Client: The target is a DUF2505 family protein from a Leptospiraceae bacterium: MKKIQVNQEFEVPLEKLLRAREERYKHLDKFPELKNVHIAEESREGNTLKQVRHIAISESLPQVVATLLPSGADTLVETSTFEETTHVHNFRVVPGGDLDHLFVIEGISKYFEKGDSRSARDYDIKVTSKAFLVSGLVESAIADVYAKQLEKDRKSILNFIEVLEKEAEQGGESES

The starting minibinder is: EDFDFDDEDEEDDIKILYIILLLALDAKFEKEMKKGGFSEEKMRKFEKLRREVEEAYEKGDPDALEELLIEVLQ

Predicted complex (target, then binder):
């Protein structure tokens, strides 16, 4: 088992962070890095948003490797809940297909205000592999990739917020 | 062959390939254990392959990792 903590700060109000987190997926022509994620199931029960997302990793694989892998091996499946009143996200990620026993990424993230026009999100993540003799190597490597993906996600959120701010400035200027 | 900036994306791809290779190697070892049970020879062979994987990963050699993965998957 490998545990990591990731703490990220944003120089925007929490409301804007939460909107950008979600609204980016409506603009895939400008944010092609998000095209590998597909929401397979979504439902709401009260203030709890439940989702199942499929995350493709096939673009990271050499073509010959992709053709040799069993079905589902190029996909991750995320099951999650987001509490819309507390802004707590619980998630569990496993490989696709019949490979869901190979490893598990489990975590919780919390979104919160840090002061005027500042917000943050904090992650607690656990990676567990059931690999017979290499579990520690697998767990550490997965944790490293996941932490790096979180930093890329932070930059993507910030880029989207910048686009929104530029559009608001251009719209304000044209009204006069 | 210009600049030092492209290594970041390649590094991620190499690490993903490494994870897949470790899992594939582990699955192959478990299959061999089912066929004839544990032996010190099987363990030595597994450890030799694991060290080759680690060496290829440490060198950042995606071609070596790919070759090892193709052999393990076949």
């Amino acid at each position: 088992m490998k545990k990591i903590q990731v703490n990220q700060e944003f120089e925007v109000p929490l409301e804007k962070l939460l909107r950008a987190r979600e609204e980016r997926y409506k603009h895939l022509d400008k944010f092609p890095e998000l095209k590998n994620v597909h929401i397979a199931e979504e439902s709401r029960e009260g203030n709890t948003l439940k989702q199942v997302r499929h995350i493709a990793i096939s673009e990271s694989l050499p073509q010959v490797v992709a053709t040799l892998l069993p079905s589902g091996a190029d996909t991750l499946v995320e099951t999650s809940t987001f509490e819309e009143t507390t802004h707590v996200h619980n998630f569990r990620v496993v490989p696709g297909g019949d490979l869901d026993h190979l490893f598990v990424i489990e975590g919780i993230s919390k979104y919160f205000e840090k002061g005027d026009s500042r917000s943050a999100r904090d992650y607690d993540i656990k990676v567990t592999s059931k690999a017979f003799l290499v579990s520690g190597l697998v767990e550490s490597a997965i944790a490293d990739v996941y932490a790096k993906q979180l930093e890329k996600d932070r930059k993507s959120i910030l880029n989207f917020i910048e686009v929104l701010e530029k559009e608001a400035e251009q719209g304000g200027e044209s009204e006069s | 062959e210009d600049f030092d900036f492209d290594d970041e994306d390649e590094e991620d791809d190499i690490k993903i390939l490494y994870i897949i290779l470790l899992l594939a190697l582990d699955a192959k070892f478990e299959k061999e254990m089912k066929k004839g049970g544990f032996s010190e020879e099987k363990m030595r062979k597994f450890e030799k392959l694991r060290r080759e994987v680690e060496e290829a990963y440490e060198k950042g050699d995606p071609d070596a990792l790919e070759e090892l993965l193709i052999e393990v998957l076949q």

What is the site like?

Consultant: It is largely hydrophobic, including the target's Pro62 to Leu69, Leu102 and Phe103, the Ala131 to Val134 loop, and a helix running from Leu137 toward Lys148 and Lys152. The binder's first helix makes most of the contacts. All structures and binding changes here are computed predictions, not measurements.

Client: What do Leu23Lys, Asp26Ile and Leu73Gln do to the binder?

Consultant: The modelled interaction gets far weaker, with no reliable placement. Leu23 originally nestles against the target's Leu102, Phe103 and Val138, Asp26 hydrogen-bonds to its loop backbone, and Leu73 meets its Leu68. Burying a charge or losing those bonds could each be costly. The start remains the current lead.

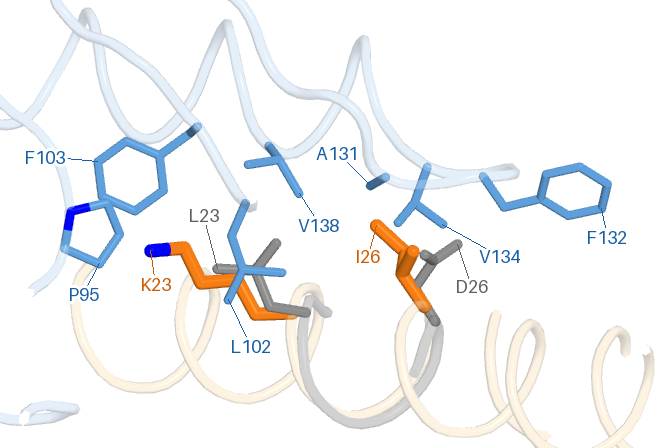
Asp26Ile and Leu23Lys overlaid on the earlier pose near target Leu102, Phe103 and Phe132, with old side chains gray, new ones orange and target residues blue. Each close-up shows one of several predicted models, with close polar atoms joined by dashes; some don't hold up in repeat predictions, and the text doesn't count them.

Client: And Ile19Tyr with Leu73Met?

Consultant: That is expected to hurt badly. Ile19 fits against the target's Ala141 and Ile142, where tyrosine may be too bulky, but the pose becomes too uncertain to tell.

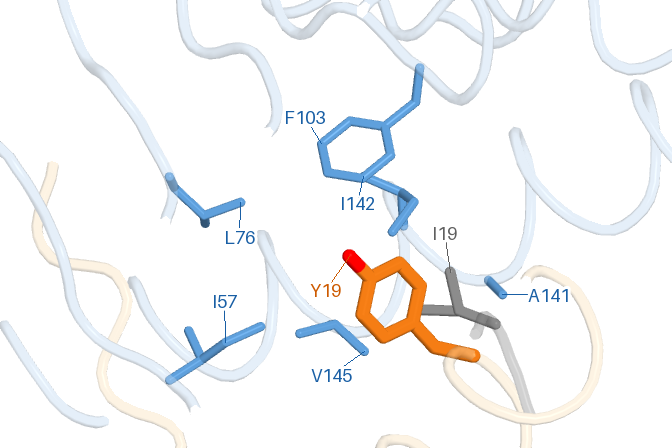
Ile19Tyr near target Ala141 and Ile142.

Client: How about Phe5Leu, Arg51Ala and Ile70Leu?

Consultant: Predicted binding is about the same, so the lead stands. Positions 5 and 51 make no lasting contact. Leu70, in the third helix, keeps the target's Val64 but loses Leu68, apparently at little cost.

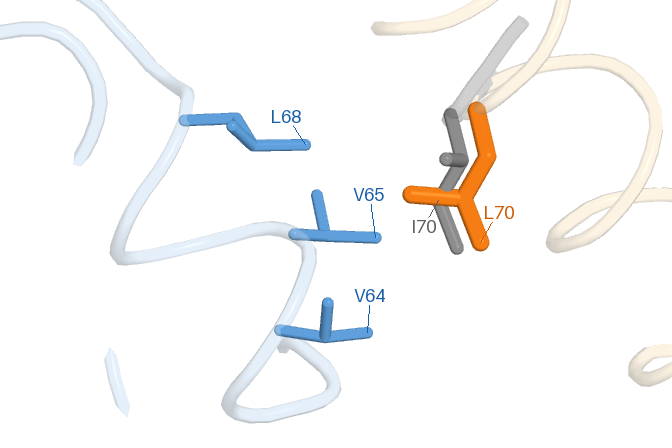
Ile70Leu beside target Val64, Val65 and Leu68.

Client: Suppose Ile70Leu comes with Ile19Tyr and Glu30Phe?

Consultant: The modelled interaction is much weaker, and no dependable pose emerges. Both steps containing Tyr19 fare badly, which casts suspicion on it, though replacing Glu30, which lies against the target's Phe132, could contribute.

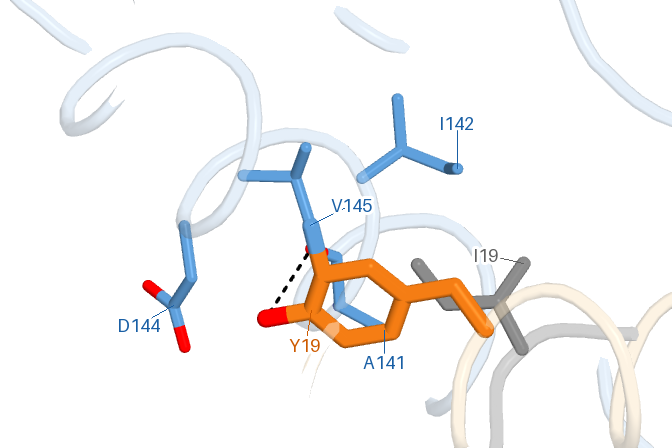
Ile19Tyr among target Ala141, Ile142 and Val145.

Client: What about Lys48Glu and Glu66Thr?

Consultant: The modelled interaction gets stronger, making this the current lead. Position 66 moves from the target's Pro62 and Val64 to Val65, and a small, uncharged threonine plausibly suits that greasy patch better. The binder's Asp26 gains a backbone hydrogen bond to target Val134, although some packing elsewhere goes. Position 48 stays off the interface, but neither replacement can be credited alone.

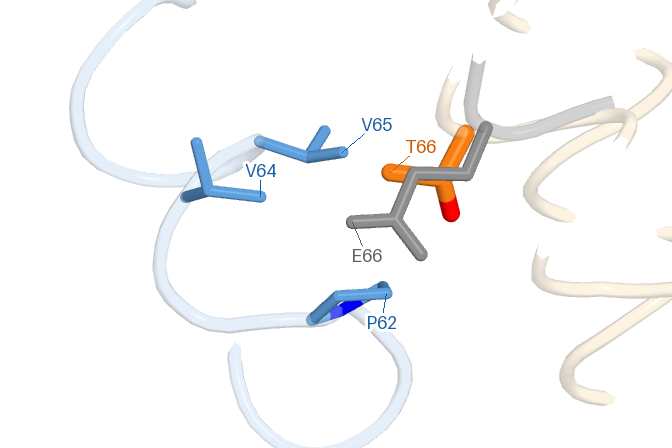
Glu66Thr by target Pro62, Val64 and Val65.

Client: On that lead, what do Asp13Asn and Met33Phe do?

Consultant: They leave predicted binding roughly level and are not kept. Asn13 preserves the hydrogen bond to the target's Ser60, so the charge seems dispensable. Phe33 rests on the target's Phe132, which methionine only grazes, but the pose shifts and the binder's Met43 loses target Leu133.

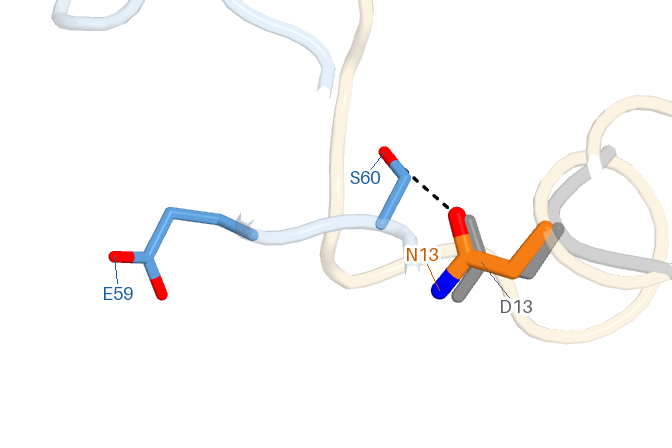
Asp13Asn next to target Glu59 and Ser60.

Client: And Asp13Glu, Asp26Pro and Arg50Tyr?

Consultant: These are expected to hurt greatly. The longer Glu13 loses its bond to the target's Ser60. Pro26 gives up the backbone bonds to target Phe132, Leu133 and Val134, and may distort its own helix. The binder's Asp9 also loses its salt bridge to target Lys152. Tyr50 makes fuller contact with target Val134 and Leu137, evidently without compensating.

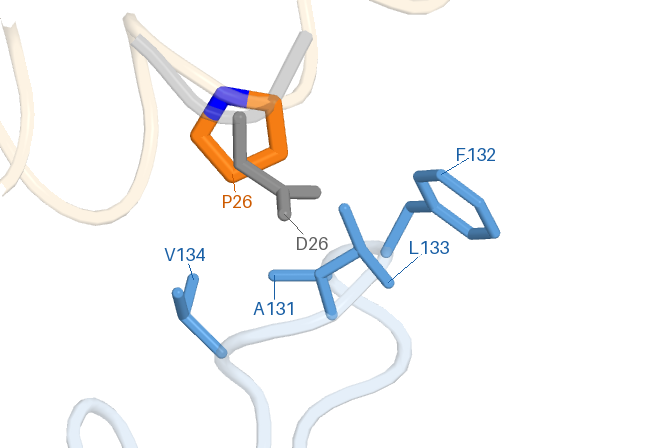
Asp26Pro at the target loop from Ala131 to Val134.

Client: What happens with Phe46Met and Leu73Trp?

Consultant: The modelled interaction gets weaker. Phe46, in the second helix, leans on the target's Leu133, while methionine makes no steady contact. Trp73 trades the target's Leu68 for Pro70, and the binder's Asp26 loses its bond to target Val134. The original side chains seem to fit these hydrophobic edges better.

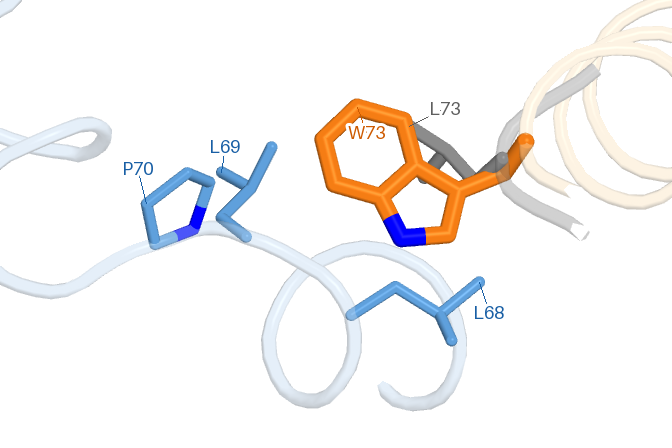
Leu73Trp near target Leu68, Leu69 and Pro70.

Client: What of Ile19Glu, Asp26Ile and Thr66Glu?

Consultant: Predicted binding falls sharply, and the binder cannot be placed with confidence. Glu19 would put a charge against the target's Ala141 and Ile142, Ile26 has no side-chain oxygen to bond with the loop, and Glu66 undoes a retained replacement. Their separate costs are unknown.

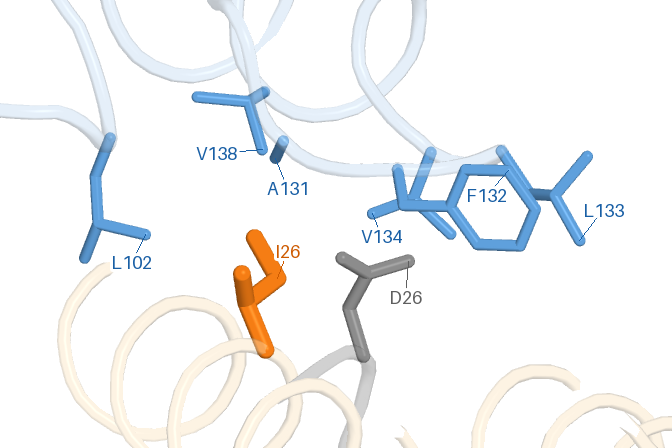
Asp26Ile beside target Phe132, Leu133 and Val134.

Client: How do Asp12Ile, Met33Val and Leu69Tyr fare?

Consultant: They are expected to help, and this becomes the current lead. Position 12 gives up a hydrogen bond to the target's Gln149 and a salt bridge to Lys152, and instead lies along Lys148, whose long carbon chain can suit isoleucine. Tyr69 covers the target's Val65 and Leu68, where leucine reaches only Val65. Val33 still just brushes target Phe132. Better nonpolar coverage may explain the gain, though the binder's Ile70 loses its contacts and no replacement is isolated.

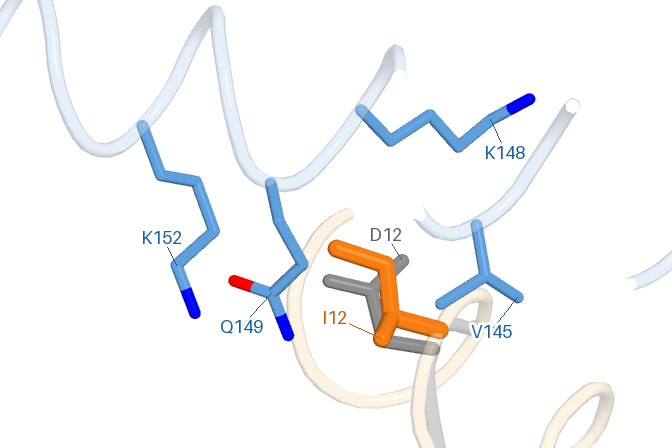
Asp12Ile among target Lys148, Gln149 and Lys152.

Client: From there, what about Asp13Asn with Ile16Met?

Consultant: No real change is predicted, so the lead holds. Asn13 again bonds to the target's Ser60. Met16 reaches the target's Ile57 and Ser60 as well as the Val145 that isoleucine touches, but the wider contact brings no evident benefit.

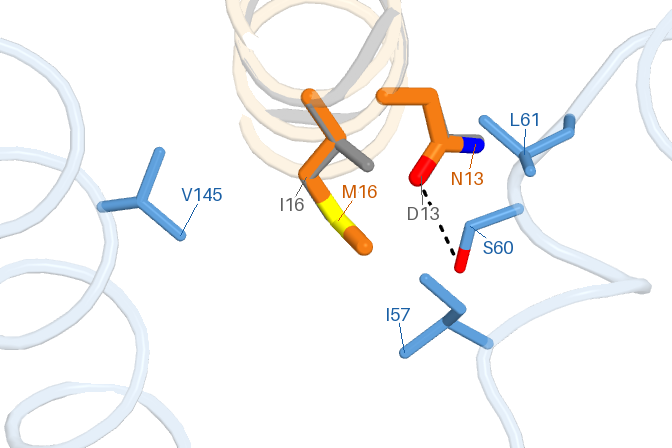
Ile16Met and Asp13Asn near target Ile57, Ser60 and Val145.

Client: And Leu17Ile with Glu52Arg?

Consultant: The modelled interaction holds steady, and neither is adopted. Ile17 keeps the target's Pro62 but lets go of Val65. Position 52 is away from the target, which may be why reversing its charge is tolerated.

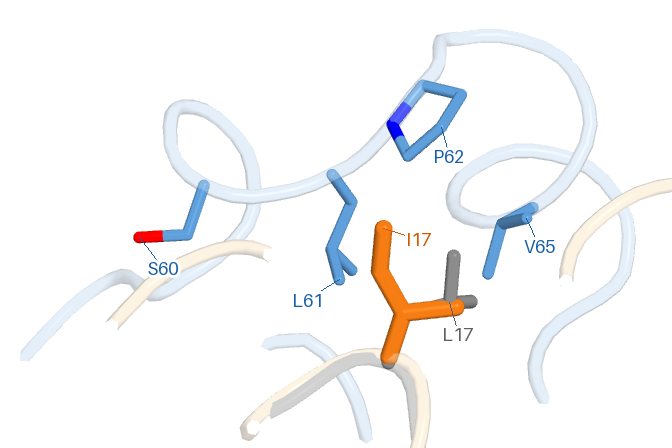
Leu17Ile beside target Pro62 and Val65.

Client: What comes of Phe3Glu and Phe29Thr?

Consultant: They are expected to make little difference, leaving the lead in place. Position 3 sits in a loop clear of the target. Thr29 retains the target's Leu133 but loses Phe132, suggesting that an aromatic ring is optional here.

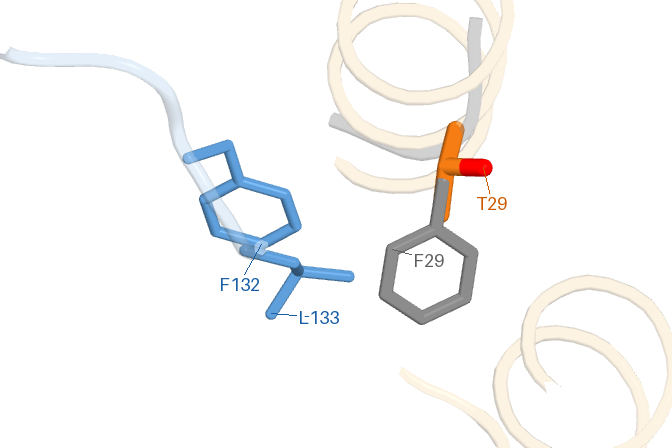
Phe29Thr next to target Phe132 and Leu133.

Client: How about Ile16Met, Glu30Ala and Arg51Ala?

Consultant: Again predicted binding hardly moves, and the lead stays. Met16 makes the same wider contacts, and position 51 makes none. Ala30 still meets the target's Phe132, so glutamate's charge appears unnecessary.

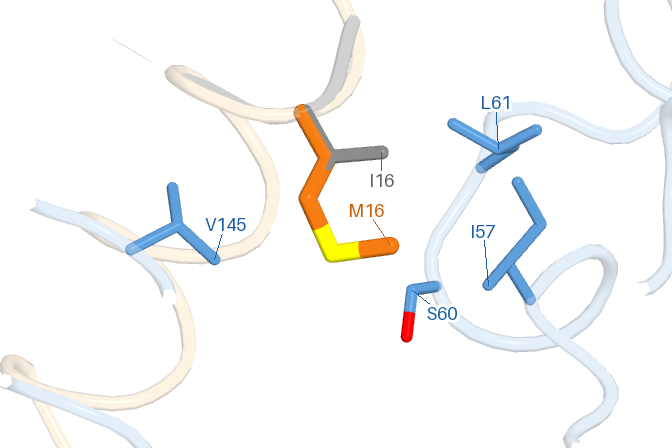
Ile16Met between target Ile57, Ser60 and Val145.

Client: And Leu17Ile together with Phe29Thr?

Consultant: The modelled interaction is essentially unchanged, so these are not kept. Ile17 again loses the target's Val65, and Thr29 only skims its Phe132 and Leu133. The binder's Thr66 and Ile70 pick up target Val64, perhaps offsetting that.

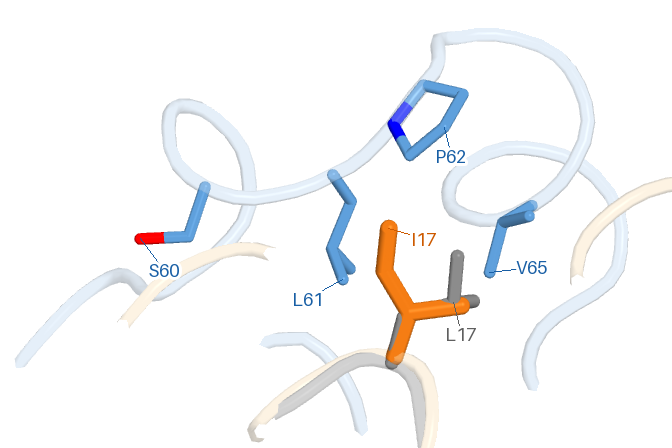
Leu17Ile near target Leu61, Pro62 and Val65.

Client: Which design is best overall?

Consultant: The one carrying Asp12Ile, Met33Val, Lys48Glu, Glu66Thr and Leu69Tyr. It has a confidently modelled interface and is predicted to bind far better than the start: EDFDFDDEDEEIDIKILYIILLLALDAKFEKEVKKGGFSEEKMRKFEELRREVEEAYEKGDPDALTELYIEVLQ

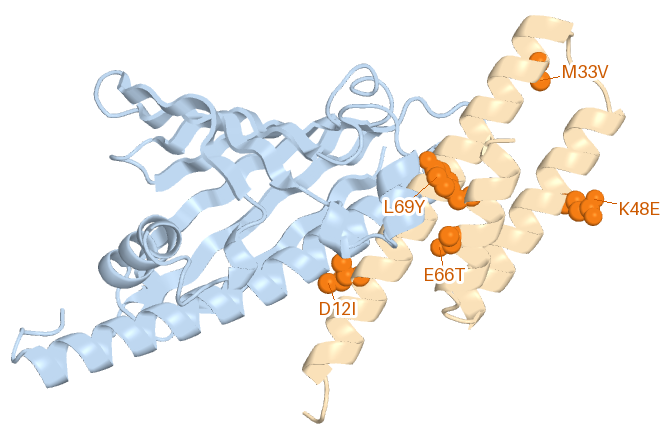
The final complex, with the target pale blue, the binder pale orange and side chains that differ from the start as orange spheres.

Client: So what does this target want from a binder?

Consultant: The predictions favor a first helix with aliphatic side chains at its centre: Ile19 against the target's Ala141 and Ile142, and Leu23 against its Leu102, Phe103 and Val138. They favor Asp26 for bonding to the target's loop backbone, and aspartate or asparagine at 13 for its Ser60. Around that core, the best design sets Glu8, Asp9 and Lys15 opposite the target's Lys155, Lys152 and Asp144, with Ile12 along its Lys148. Phe46 covers target Leu133, while Thr66, Tyr69 and Leu73 cover target Val65 and Leu68. Binder positions 16, 17, 29 and 30 tolerate some variation.

The predictions argue against tyrosine or glutamate at 19, lysine at 23, isoleucine or proline at 26, and Met46 paired with Trp73. Each appears only alongside other replacements, so the individual blame is an inference.